Client: Which surface does this minibinder cover on its target, a Helicobacter HAD-IB family hydrolase?

The target sequence is: MKIAFFDFDGTITYGDSFAKFLKFVLGARFYIKILQNLHILILYKLNIIDNATTKQKILKSCLGGKSWADISKKCDEFVEFLESYCKDSAKSKLFWHKSEGHKVAIVSASFEQYLRPLCDKWGIDLMATSMEIKDGVITGRFDKPNCYGAQKVARIKEKYDLSAFECIYVYGDTRGDKEMLELASPNCGFYRIFS

The 79-residue starting binder is: QPIDIDDLDDEELEMARFYRRMLRTPPFRGFIRAMFKAFLSLDNEDDDDEEEEDEEEKEEEFEEEVEEMAEELERLYEQ

Modelled complex:
């Protein structure tokens, strides 16, 4: 059995999907929300708060208190955009793995709530950051740790026994994929190969 | 779905007017662009992996986002 792990943003897609999702949900109000969060972005640029904290605070500002029922409809509708935002070369490689009978998983710092419908459509596994949903409401907190760097490896090892696979393929494009890329079998780690 | 002006409270309307003015003022436009760049790259933030070729393409993407933002704010301001 062989397995393929794909980073999503920047690897499969042309760019980051979180801001695109927020803009899709909020419309023009998205720009007002960015203004309201300028102080958070300044703290991030000054290295006072880290990426995960910045993302969590923006998530809470934009979606905190909103009905999951309403937002989940947006997640379903967002699939059409996500598919158009994917590089053809990356999709071809991903589906080649499926055609060979390999297990395929996306491992992403993006939120599983809007990635899950795409992964279900493609019939592949997903390990991602997760929004906390309590009593049908998005709280603005993470339900699982930010799926980035070493956490990607931890999530992979929680779900799979890697010794059971004769070949491990890994596709990534940033330093946040360094630890995951180190899991790859010889000549099966691919860095920035899609265009 | 566009935001109806009736959906925005007074604070949101004042924020939109201020932001529109900032986008028309070059020093503040540059500052806003930098903050958008930080936000738009949260999941893909490694500077060492963003060399010259990628930077030019990303600059075009950011410029498109800034222009789209300006257009949306003008639409809201038109009542």
């Amino acid at each position: 059995m062989k397995i393929a792990f794909f980073d999503f943003d920047g690897t499969i897609t042309y760019g980051d999907s979180f801001a695109k999702f927020l803009k899709f949900v909020l419309g023009a109000r998205f720009y007002i929300k960015i203004l309201q969060n300028l102080h958070i972005l300044i703290l991030y640029k000054l290295n006072i708060i880290d990426n995960a904290t910045t993302k969590q605070k923006i998530l809470k500002s934009c979606l905190g208190g909103k009905s999951w029922a309403d937002i989940s409809k947006k997640c379903d509708e967002f699939v059409e955009f996500l598919e158009s935002y994917c590089k053809d070369s990356a999709k071809s490689k991903l589906f080649w793995h499926k055609s060979e009978g390999h297990k395929v998983a996306i491992v992403s710092a993006s939120f599983e709530q809007y990635l899950r419908p795409l992964c279900d459509k493609w019939g592949i596994d997903l390990m991602a950051t997760s929004m906390e949903i309590k009593d049908g409401v998005i709280t603005g907190r993470f339900d699982k740790p930010n799926c980035y760097g070493a956490q990607k490896v931890a999530r992979i090892k929680e779900k799979y026994d890697l010794s059971a696979f004769e070949c491990i393929y890994v596709y990534g494009d940033t330093r946040g994929d360094k630890e995951m890329l180190e899991l790859a079998s010889p000549n099966c780690g691919f860095y920035r190969i899609f265009s | 779905q566009p935001i109806d002006i009736d959906d925005l409270d007074d604070e949101e309307l004042e924020m939109a007017r201020f932001y529109r003015r900032m986008l028309r003022t070059p020093p503040f436009r540059g500052f806003i662009r930098a903050m958008f760049k930080a936000f738009l790259s949260l999941d893909n933030e490694d500077d060492d992996d963003e060399e010259e070729e990628d930077e030019e393409e990303k600059e075009e993407e950011f410029e498109e986002e800034v222009e789209e933002m300006a257009e949306e704010l003008e639409r809201l301001y038109e009542q």

Consultant: Its three helices cover a largely hydrophobic helical patch that includes the target's Tyr31, Ile34, Leu35 and Leu38, while an acidic binder loop reaches toward the target's Asp16, Lys55 and Arg192. Every structure and outcome here is a computational prediction, with no assay behind it.

Client: What happens on changing binder phenylalanine 36 to lysine? The ring rests against the target's Tyr31 and Ile34.

Consultant: Predicted binding is far weaker, and the binder cannot be placed reliably. The likely cause is the cost of putting a charge against hydrophobic side chains. The starting design remains the current lead.

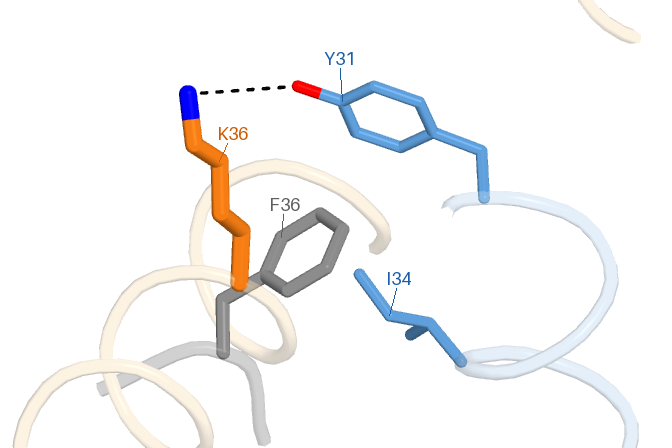
Binder phenylalanine 36 to lysine, with the old side chain gray, the new one orange, and target Tyr31 and Ile34 blue. Here and below, any dashes link polar atoms that lie close in one sampled model; the text goes by what most predictions agree on, which may be fewer bonds.

Client: What about leucine 8 to histidine with glutamate 65 to isoleucine? On the target, the leucine touches Ile32, and the glutamate forms salt bridges with Lys20 and Lys23.

Consultant: Predicted binding is about the same, so neither is kept. His8 only grazes target Arg29, and Ile65 finds no lasting partner. Those salt bridges seem dispensable here, though a new contact between binder Tyr77 and target Ile32 may compensate.

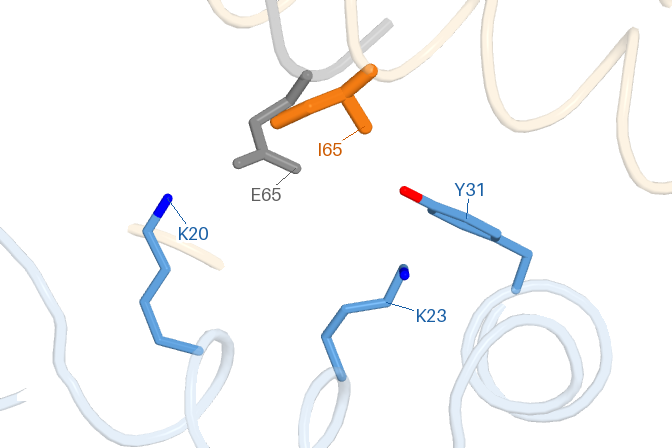
Binder glutamate 65 to isoleucine, beside target Lys20, Lys23 and Tyr31.

Client: And tyrosine 19 to asparagine with leucine 42 to methionine? The tyrosine meets target Tyr31 and Leu35. The leucine lies against target Tyr44, Thr54 and Lys55, its backbone hydrogen bonding to Asp16 and Asn51.

Consultant: The pair is predicted to impair binding and is dropped. Asn19 reaches only target Leu35, while Met42 keeps the packing but loses the bond to target Asp16. Either loss could be responsible.

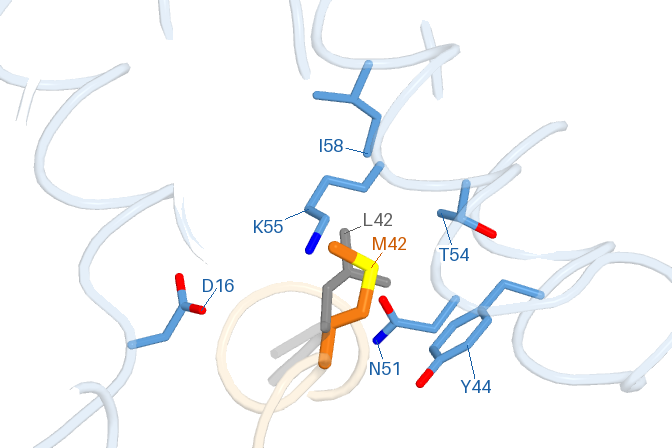
Binder leucine 42 to methionine, among target Asp16, Tyr44, Asn51, Thr54 and Lys55.

Client: How about aspartate 43 to asparagine with aspartate 49 to glutamate? Asp43 bonds to target Lys55, Ser110 and Asp16 but sits near the negative Asp9. Asp49 hydrogen bonds to target Tyr191 and Arg192.

Consultant: Predicted binding hardly moves, and the current lead stays. Asn43 removes the like-charge pairing but trades the salt bridge with target Lys55 for a hydrogen bond, and Glu49 has no consistent contact. Gains and losses may cancel.

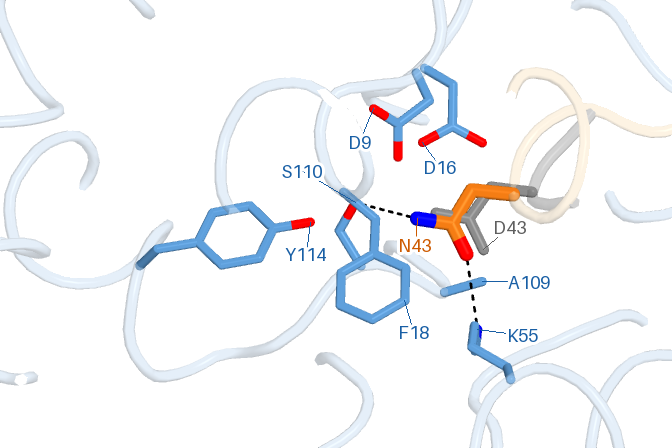
Binder aspartate 43 to asparagine, near target Asp9, Asp16, Lys55 and Ser110.

Client: What of aspartate 46 to glutamine with aspartate 49 to arginine? The first touches target Arg175, the second target Tyr191 and Arg192.

Consultant: This design has weaker predicted binding and is set aside. Gln46 shifts to target Tyr148, and Arg49 just brushes target Asn47. A less negative loop probably suits the target's arginines less well, although the two effects cannot be separated.

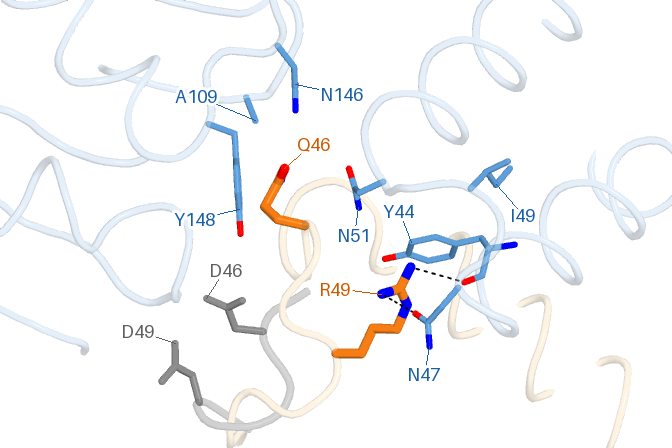
Binder aspartate 46 to glutamine and aspartate 49 to arginine, with the old binder overlaid on the new pose near target Asn47 and Tyr148.

Client: Suppose we change phenylalanine 31 to tyrosine and glutamate 45 to tryptophan? The phenylalanine contacts target Ile42, and the glutamate hydrogen bonds to target Tyr44 and Asn51.

Consultant: Predicted binding is much weaker, so both are discarded. No trustworthy arrangement emerges to show why. A hydroxyl beside a hydrophobic contact could be costly, as could a bulky ring replacing a polar partner.

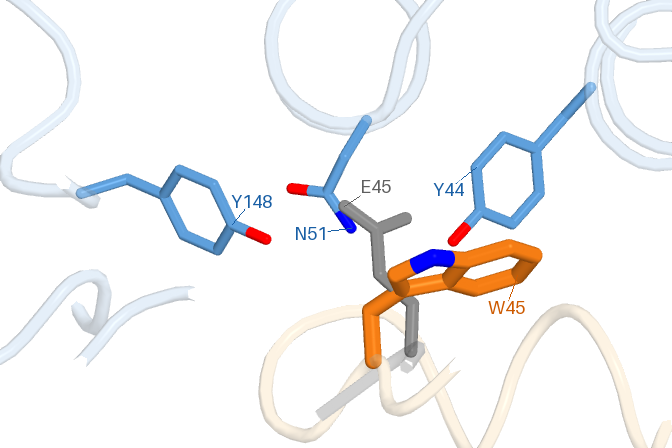
Binder glutamate 45 to tryptophan, beside target Tyr44, Asn51 and Tyr148.

Client: And aspartate 49 to proline alone, at the position bonded to target Tyr191 and Arg192?

Consultant: That is predicted to improve binding, and this design becomes the current lead. Pro49 makes no persistent contact, but binder Asp48 gains a salt bridge with target Arg192. Proline restricts the backbone and may thereby position its acidic neighbour, which flexible glutamate or arginine would be less able to do.

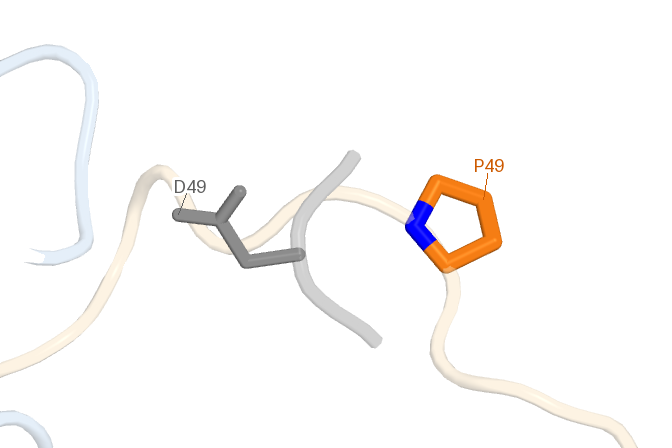
Binder aspartate 49 to proline, with the old binder overlaid on the new pose and no target residue close enough to draw.

Client: What about phenylalanine 36 to valine with phenylalanine 39 to leucine? Phe36 touches target Tyr31 and Ile34, and Phe39 sits among target Leu22, Phe30, Ile34, Leu41 and Ile58.

Consultant: Predicted binding is stronger, and both are carried forward. Val36 keeps target Ile34, and Leu39 keeps all its partners except Leu22. Binder Leu42 and Met69 now reach target Phe18 and Ile34, respectively. Smaller side chains may let the helices settle together while, unlike lysine, keeping the patch hydrophobic. Neither substitution can be credited alone.

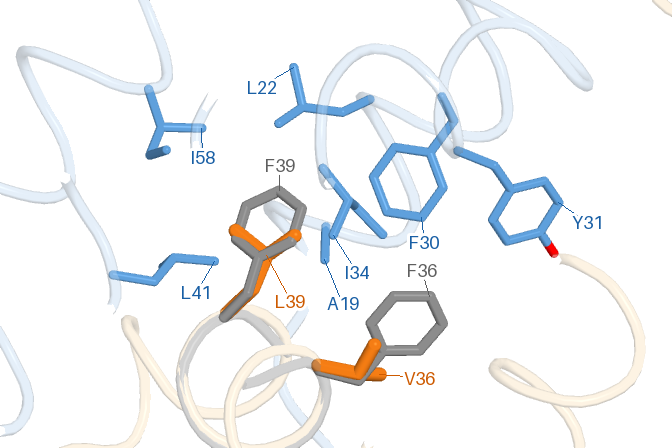
Binder phenylalanine 36 to valine and phenylalanine 39 to leucine, among target Phe30, Tyr31, Ile34, Leu41 and Ile58.

Client: How does glutamate 12 to threonine fare? The glutamate has a salt bridge with target Arg29 and a hydrogen bond to target Gln36.

Consultant: It is predicted to improve binding and joins the current lead. Thr12 only skims target Ile32 and Gln36, so its own contacts do not explain this. The benefit may be indirect, since binder Glu72 and Leu73 gain packing against target Tyr31 and Leu35.

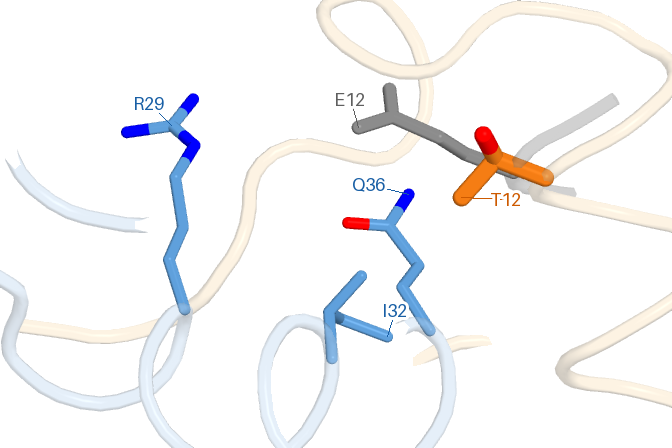
Binder glutamate 12 to threonine, near target Arg29, Ile32 and Gln36.

Client: And binder tyrosine 19 to lysine with isoleucine 32 to glutamine? Both touch target Leu38, and the tyrosine also meets target Leu35.

Consultant: Together they are predicted to impair binding severely, and neither is kept. The complex has no dependable pose, plausibly because charged and polar groups make poor cover for the target's leucines.

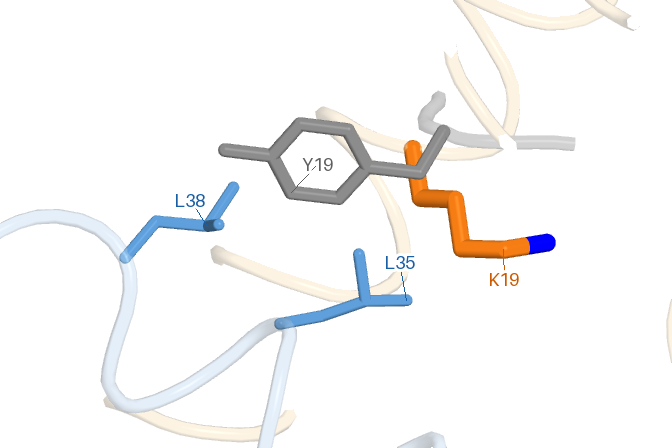
Binder tyrosine 19 to lysine, with the variant overlaid on the earlier pose beside target Leu35 and Leu38.

Client: What does leucine 42 to valine do? The leucine contacts target Phe18, Tyr44, Thr54 and Lys55, with backbone bonds to Asp16 and Asn51.

Consultant: Predicted binding is essentially unchanged, so leucine stays. Val42 loses target Phe18 and Lys55 but, unlike the earlier methionine, preserves both backbone bonds. These may matter more than side-chain reach.

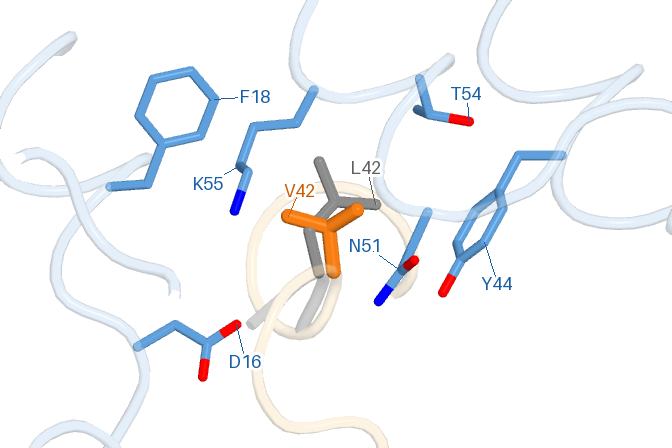
Binder leucine 42 to valine, among target Asp16, Phe18, Tyr44, Asn51, Thr54 and Lys55.

Client: How about proline 2 to histidine with asparagine 44 to threonine? The proline grazes target Ala28. The asparagine touches target Asp9 and has a backbone bond to target Asp16.

Consultant: Stronger binding is predicted, making this the current lead. His2 remains marginal, while Thr44 keeps the old contacts and adds packing against target Asp16. Binder Glu45 also gains a salt bridge with target Lys45. A better seated loop is plausible, but the substitutions are not separated.

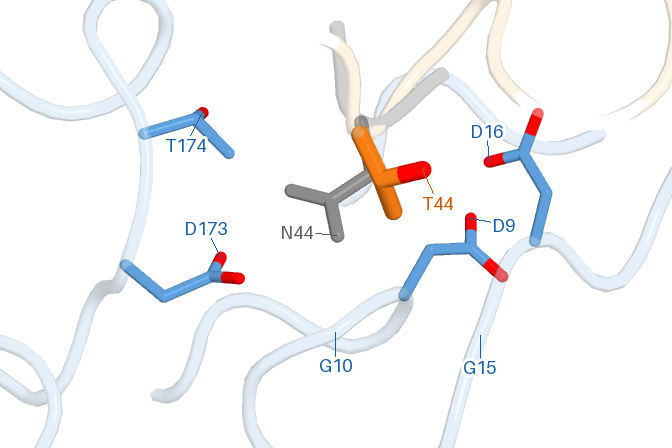
Binder asparagine 44 to threonine, near target Asp9, Asp16, Asp173 and Thr174.

Client: And glutamate 65 to aspartate? The glutamate now has a salt bridge with target Lys23 and a hydrogen bond to target Tyr31.

Consultant: Predicted binding is weaker, so glutamate stays. The shorter Asp65 scarcely reaches either partner, and binder Glu61 loses its bridge to target Lys20. Reach seems to matter in this arrangement. The design that tolerates isoleucine here has a second substitution and comes from a parent without the Tyr31 bond.

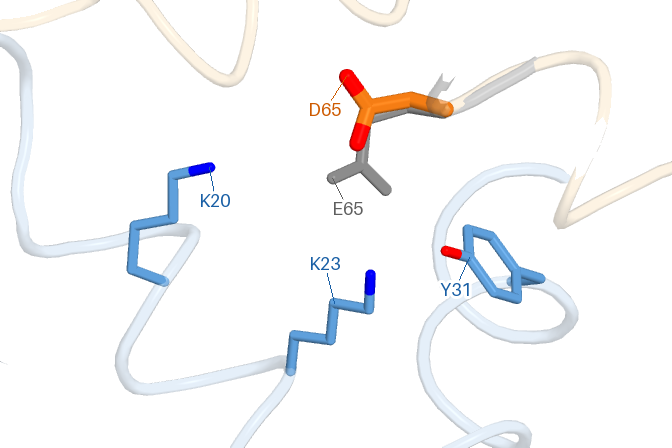
Binder glutamate 65 to aspartate, beside target Lys20, Lys23 and Tyr31.

Client: What if glutamate 65 to aspartate comes with binder isoleucine 32 to methionine? The glutamate holds target Lys23 and Tyr31, and the isoleucine touches target Leu38.

Consultant: This too is predicted to impair binding, leaving the current lead in place. Met32 spans target Leu35 and Leu38, and Asp65 bridges to target Lys23 but lacks the Tyr31 bond. The added packing apparently fails to offset the shorter acid.

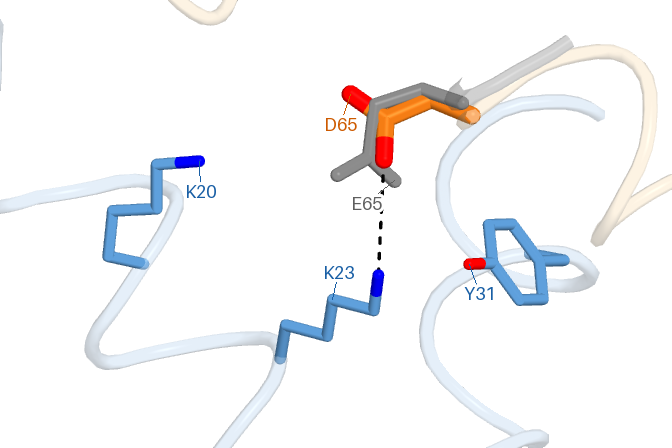
Binder glutamate 65 to aspartate in the paired design, with target Lys20, Lys23 and Tyr31.

Client: What about alanine 38 to isoleucine? The alanine lies against target Tyr44 and Lys45.

Consultant: Predicted binding stays about level, and alanine is retained. Ile38 touches the same residues, while contacts elsewhere come and go, so the added bulk seems to offer no net benefit.

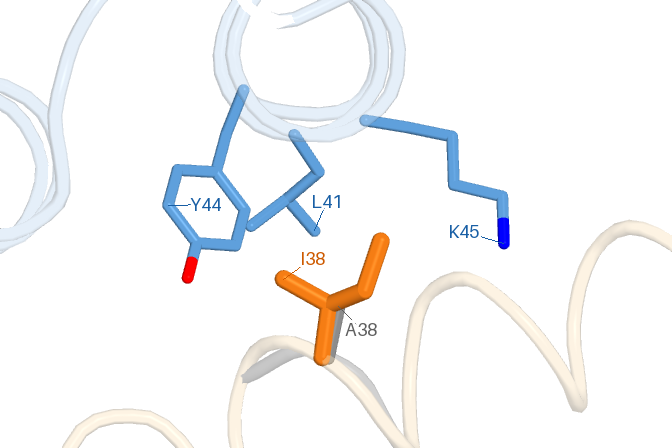
Binder alanine 38 to isoleucine, near target Leu41, Tyr44 and Lys45.

Client: Which design comes out best overall?

Consultant: The one combining proline 2 to histidine, glutamate 12 to threonine, phenylalanine 36 to valine, phenylalanine 39 to leucine, asparagine 44 to threonine and aspartate 49 to proline. Its predicted binding is far stronger than the starting design's, and its interface is modelled with confidence.

Its sequence is: QHIDIDDLDDETLEMARFYRRMLRTPPFRGFIRAMVKALLSLDTEDDDPEEEEDEEEKEEEFEEEVEEMAEELERLYEQ

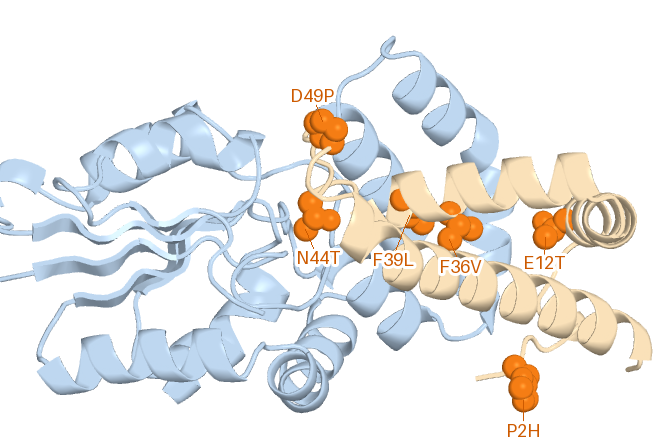
The whole final complex, with the target pale blue, the binder pale orange, and side chains that differ from the start as orange spheres.

Client: So what does this target want from a binder?

Consultant: The predictions favor hydrophobic cover for the target's Ile34, Leu35, Leu38, Leu41 and Ile42, supplied by binder Tyr19, Phe31, Ile32, Met35, Leu39 and Met69. Larger need not be better, since valine and leucine together are preferred to phenylalanines at binder positions 36 and 39.

In the binder's loop, they favor backbone bonds from positions 42 to 44 to target Asp16, Glu45 facing target Tyr44 and Lys45, and acidic residues around Pro49 facing target Arg175 and Arg192. At binder position 65, they favor glutamate, long enough to reach target Lys23 and Tyr31.

They argue against lysine at binder position 36 and aspartate at 65. With less certainty, because the substitutions come in pairs, they also disfavor strongly polar replacements at 19 and 32, a less acidic loop at 46 and 49, and tyrosine at 31 combined with tryptophan at 45.